Designing a minibinder for the CBM20 domain of rice DPE2

A tryptophan in a loop near the end of the chain is the landmark of this site on the CBM20 domain of 4-alpha-glucanotransferase DPE2, from Oryza sativa subsp. japonica. The binder facing it is a 66-residue minibinder. Nothing here has been assayed: every structure and every effect on binding is a model's prediction.

The target sequence: SLEPEDIVVQFIVSCPRLGAGSTVVVTGSNPQLGRWQTQDGLKLNYVGDSIWKANCLLRKSEFPIKYKYCKISEAGVSSLEFGPNREADVDLSSPKPSRYVLLSDGALRESPWRG

The starting binder: NLKKGEITEEIIKETIRDIKKKYPGISLEEMKHAVLNTLISKYGLEPDDAFEVVMKFDDVIDEFMQ

The predicted pose of the binder on its target:
């Protein structure tokens, strides 16, 4: 069972132009998201239609969180999404027992870099 | 750890040399991501600052990859 401070967070992102053999992770400033080290980030699972998802358990004290999605190529090259860090927070004043945060983040923001 | 303003052109060139040694066939796009990741992992920059640095040295990276 969940402890009173526990929050289940679901990450959802679309990545429609992902190369064969690539995977998606989410990384962030907190330990559960790898402290911005993509190799320690939360691996997402492909669920069809270009959608990637994963859950993790965070404590209320870890919010607000900052995070970014990252593509990992088959060769192991990490490509962090472009744009500002995404942020998520919880209403710490709420007494309600809802412990579920859904982060439906739309599409992974591709970098503008070209070879 | 360094701040974004302390990242010099020489640090960028050294980083590129190190990455090329490890990944000799790396593309320009891949190099920019690898430099970004090094700024975060080795030098401790926050990702938004690391992106700013890569954009600042974009021409240096392009030229040094020639």
């Amino acid at each position: 069972s969940l402890e009173p401070e526990d929050i289940v967070v679901q990450f959802i992102v679309s990545c429609p132009r992902l190369g064969a053999g690539s995977t998606v992770v989410v990384t962030g400033s907190n330990p559960q998201l790898g402290r911005w080290q993509t190799q320690d980030g939360l691996k997402l699972n492909y669920v069809g239609d270009s959608i990637w998802k994963a859950n993790c358990l965070l404590r209320k004290s870890e919010f607000p969180i900052k995070y970014k999605y990252c593509k990992i190529s088959e060769a192991g090259v990490s490509s962090l999404e472009f744009g500002p860090n995404r942020e998520a927070d919880v209403d710490l004043s709420s007494p309600k027992p809802s412990r579920y945060v859904l982060l439906s983040d739309g599409a992974l923001r591709e970098s503008p870099w070209r070879g | 750890n360094l701040k974004k303003g302390e990242i010099t052109e020489e640090i960028i060139k050294e980083t590129i040399r190190d990455i090329k040694k490890k990944y000799p066939g790396i593309s320009l796009e891949e190099m920019k991501h690898a430099v970004l990741n090094t700024l975060i992992s080795k030098y401790g920059l926050e990702p938004d600052d690391a992106f700013e640095v890569v954009m600042k040295f974009d021409d240096v990276i392009d030229e040094f990859m020639q």

That tryptophan is the target's W113. At the start, the binder surrounds it with E29, K32 and H33 from helix 2, and F51, V54 and M55 from helix 3. Helix 2 also lies along the target strand from V77 to L80, while the binder's I40 and P47 meet another target tryptophan, W36. Each step makes a replacement in the best design so far, called the reference.

How does N37→Q, in helix 2, rate as a change to binding? Neutral, the prediction says. The asparagine hydrogen-bonds to the backbone of target S78, whereas the longer glutamine only brushes S78, W36, Q37 and T38. The binder's E46 also switches its hydrogen bond from target N85 to W36. The bond to S78 seems dispensable, and the reference stays as it is.

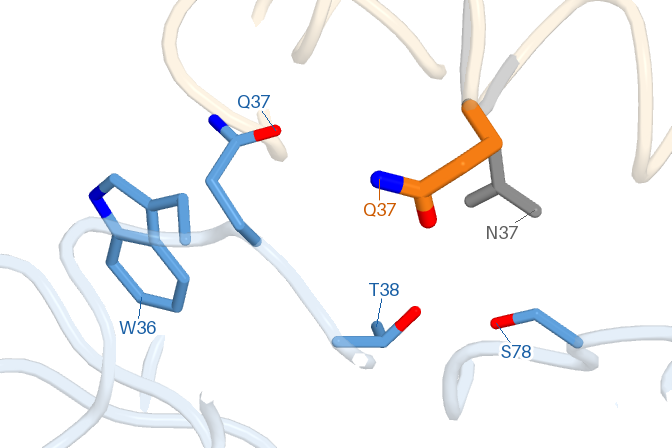
N37→Q near target W36, Q37, T38 and S78, with the old side chain gray, the new one orange and the target's residues blue. In every panel, a dashed line is a polar contact in that particular model; the discussion ignores those that don't recur across predictions.

Is it correct to say that I40→H, further along helix 2, outperforms the reference? No, it is predicted to bind far worse. Isoleucine rests against target W36, but with histidine the binder cannot be placed reliably, so there are no new contacts to read. A polar ring may be a poor substitute for a branched hydrocarbon against this tryptophan. I40 stays.

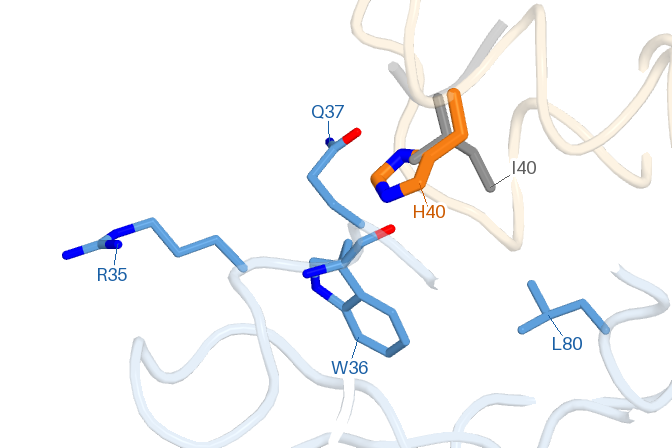
I40→H with target R35, W36, Q37 and L80.

Does E30→L, in helix 2, bring about stronger binding? Yes, stronger binding is predicted. Both side chains lie against target V77, and the binder's Y23 now joins in. Leucine probably suits that valine better because it offers a nonpolar surface with no charge to keep hydrated. This variant becomes the reference.

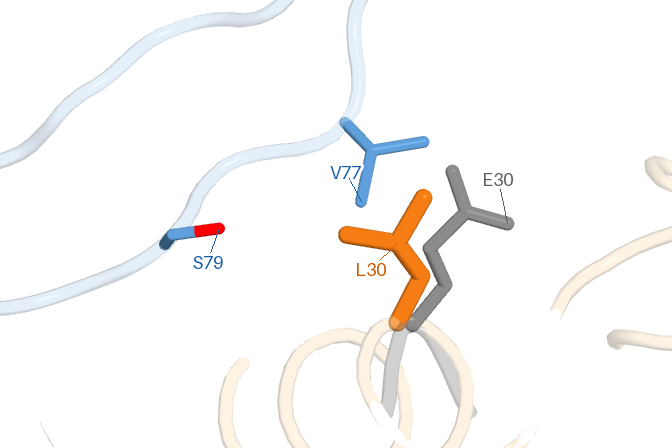
E30→L beside target V77 and S79.

Is E46→S, in the loop before helix 3, likely to gain or lose affinity? It is expected to lose affinity. In the current reference, the glutamate only grazes target W36 and N85, and serine makes no lasting contact at all. Farther off, the binder's H33 loses its hydrogen bond to target S111, its E29 trades packing on W113 and R114 for a backbone hydrogen bond to R114, and its K32 nears that arginine's like charge. These shifts may outweigh a new contact between binder I26 and target V77. E46 is kept.

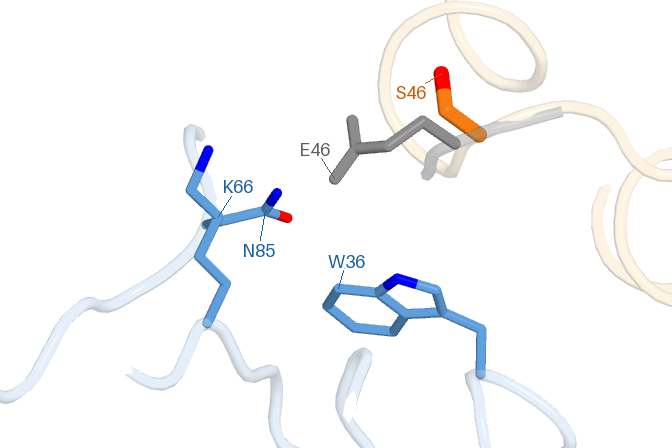
E46→S near target W36, K66 and N85.

How would you rate D48→H, in helix 3? Most likely neutral for predicted binding. Aspartate forms a salt bridge with target K68, touches P84 and hydrogen-bonds to the backbone of N85, while histidine holds none of these. The binder's N37 and F51 also let go of target S78 and E81 respectively, and its M55 moves from W113 to F82. The aspartate's polar bonds may be worth little because water competes for them. The reference is unchanged.

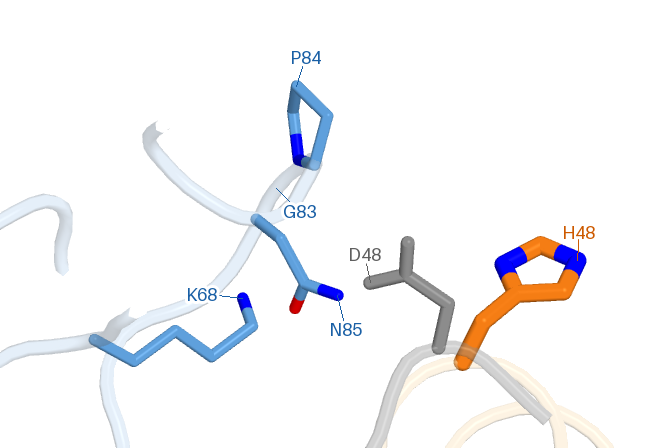
D48→H with target K68, G83, P84 and N85.

Would it be fair to say that K32→Y, in helix 2, beats the reference? No, its modelled binding is slightly weaker. Tyrosine lies against target W113 as the lysine does, but the binder's L30 loses touch with target V77, which could account for the small setback. K32 remains.

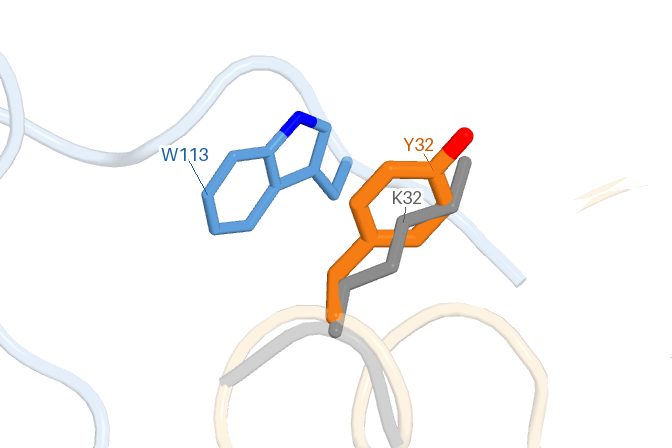
K32→Y beside target W113.

Does E29→K, also in helix 2, strengthen binding? Yes, according to the prediction. Glutamate contacts target W113 and R114, whereas lysine contacts W113 and G115. Its long, flexible chain may fit this loop better, but the contacts do not settle the reason, and simple charge pairing would have favored glutamate beside an arginine. K29 joins L30 in the reference.

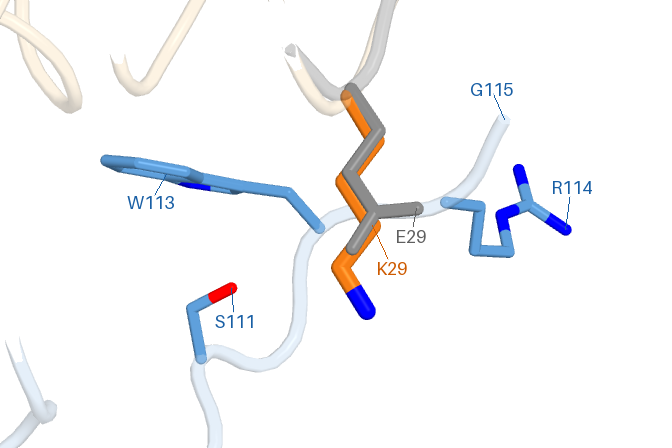
E29→K with target S111, W113, R114 and G115.

Should V54→L, in helix 3, gain or lose affinity? A large loss is predicted. Leucine still touches target W113, as valine does, but the binder's F51 comes away from target L80 and E81, and its M55 from W113. New hydrogen bonds from binder K29 to target R114 and from binder D48 to target N85 do not compensate. The larger side chain plausibly wedges helix 3 out of its close fit, and valine is retained.

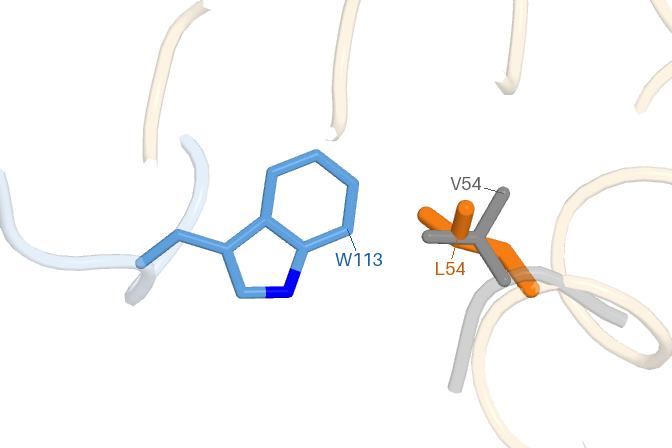
V54→L beside target W113.

How does Y23→L, in the loop before helix 2, rate? Its computed effect is neutral. Tyrosine leans on target V77, while leucine just skims V77 and A75. The binder's K29 gains a backbone hydrogen bond with target R114 but approaches the like charge of target K71. Perhaps L30 already covers the valine well enough. The reference keeps Y23.

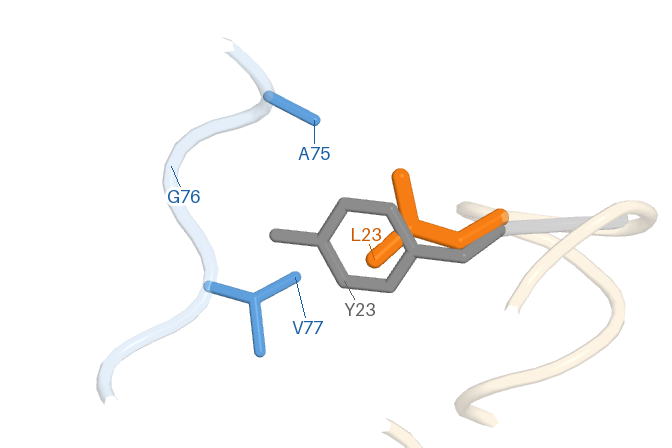
Y23→L near target A75, G76 and V77.

Is it correct that D58→F, in helix 3, outperforms the reference? No, predicted binding is on par. Aspartate scarcely reaches target W113, and phenylalanine settles against it. Extra contact with a tryptophan that is already well surrounded apparently adds little, and the replacement is not carried forward.

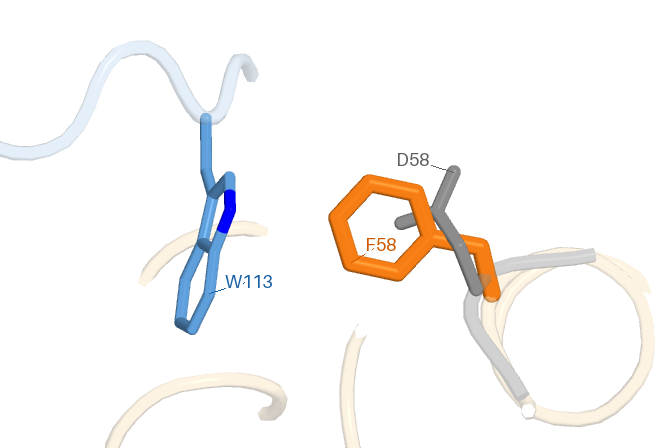
D58→F beside target W113.

Does L36→V, in helix 2, lead to tighter binding? Yes, modelled binding improves. Leucine rests on target L80, whereas valine meets W113, and the binder's N37 gives up its hydrogen bond to target S78. The smaller side chain may let the helix sit more snugly against the tryptophan. V36 enters the reference alongside K29 and L30.

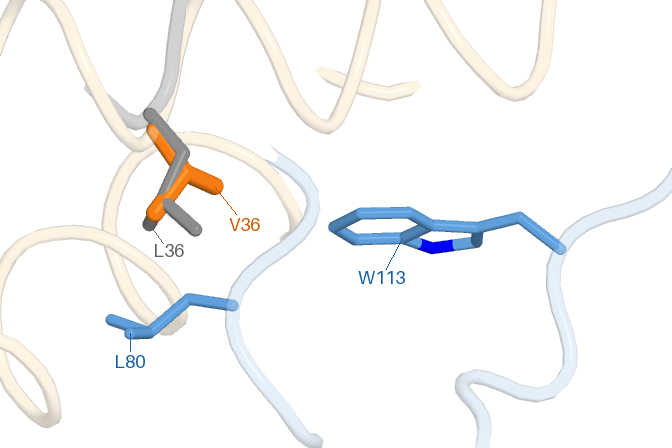
L36→V with target L80 and W113.

Is affinity likely to rise or fall with F51→L, in helix 3? It is predicted to fall. The phenyl ring spans target L80, E81, F82 and W113, but leucine reaches only F82. Binder K29 gains contact with target R114, and binder D48 touches and hydrogen-bonds to target N85, without making up the difference. Leucine's particular shape may fit this patch poorly, and F51 stays.

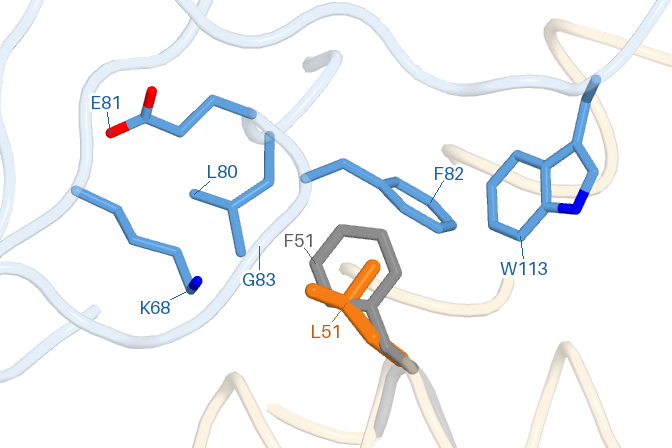
F51→L among target K68, L80, E81, F82, G83 and W113.

How would you rate K32→F, in helix 2? Neutral, by the prediction. Phenylalanine takes over the lysine's contact with target W113. The binder's Y23 adds packing and a hydrogen bond to the backbone of target G76, while its K29 nears the positive charge of target K71. As with tyrosine, a ring seems to offer W113 no advantage over lysine's hydrocarbon stem, and the reference stands.

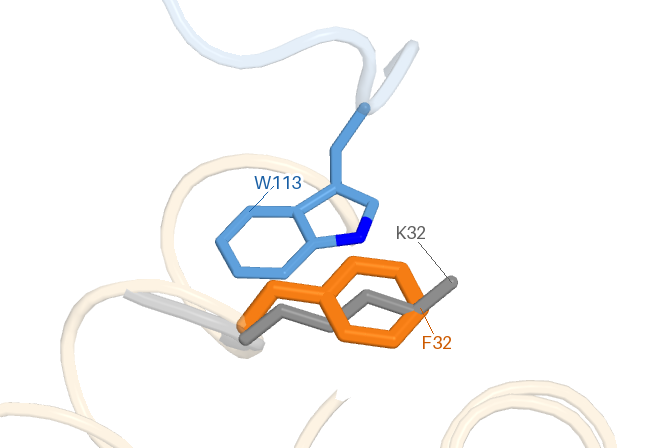
K32→F beside target W113.

Can K29→Y, in helix 2, be said to outperform the reference? No, it is predicted to bind less well. Tyrosine keeps the lysine's contacts with target W113 and G115, adds R114 and hydrogen-bonds to K71, and the binder's N37 regains its bond to target S78. These richer contacts do not explain the decline. K29 is kept.

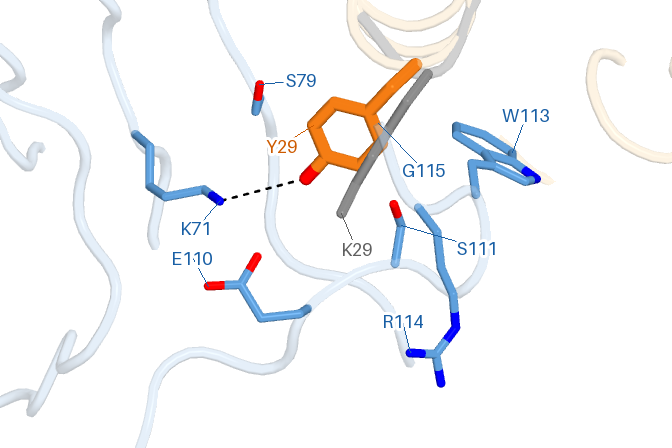
K29→Y with target K71, W113, R114 and G115 among the residues drawn.

Is F51→I, in helix 3, likely to gain or lose affinity? Neither, as computed affinity roughly holds. Of the ring's partners on the target, isoleucine keeps only F82, just as leucine does, so lost contacts alone cannot explain why leucine fares worse. Branching nearer the backbone may fill the space more suitably. The reference retains F51.

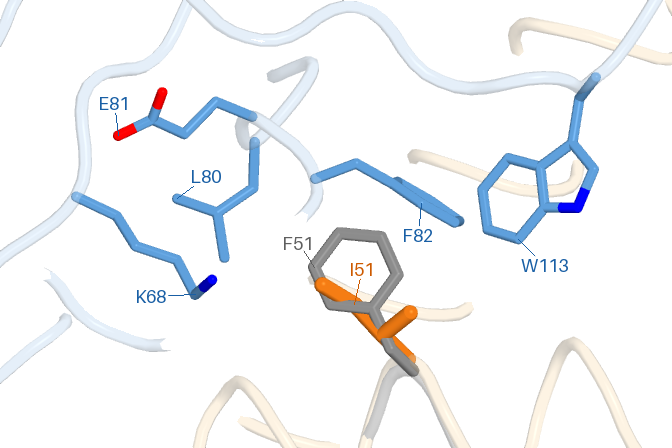
F51→I among target K68, L80, E81, F82 and W113.

The best design overall is E29→K/E30→L/L36→V. It is predicted to bind far better than the start, and its interface is modelled with confidence.

Its sequence: NLKKGEITEEIIKETIRDIKKKYPGISLKLMKHAVVNTLISKYGLEPDDAFEVVMKFDDVIDEFMQ

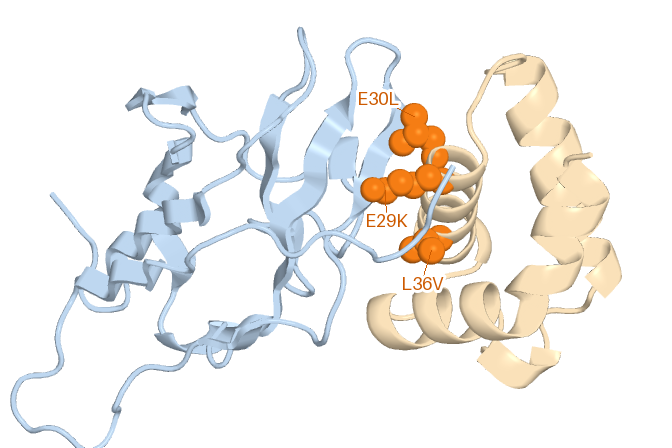
The whole final complex, with the target pale blue, the binder pale orange and the side chains of E29→K/E30→L/L36→V as orange spheres.

The predictions favor a binder that fits closely around target W113, using K29, K32, H33, V36, F51 and V54. Size appears to matter here, since valine beats leucine at binder position 36 and does so by a wide margin at 54. Lysine is preferred to glutamate or tyrosine at 29, and aromatic rings bring no gain at 32 or 58. Position 51 does better with phenylalanine or isoleucine than with leucine. H33, which also hydrogen-bonds to target S111, is never varied, so its importance is untested.

Away from that tryptophan, the predictions favor nonpolar partners for nonpolar target residues: leucine at binder position 30 against V77, and isoleucine at 40 against W36, where the unvaried P47 also rests. Glutamate at 46, which hydrogen-bonds to target W36 in the final design, is worth keeping, while the polar contacts of binder positions 37 and 48 seem expendable. The replacements to avoid most are histidine at 40 and leucine at 54, followed by serine at 46, leucine at 51 and tyrosine at 29.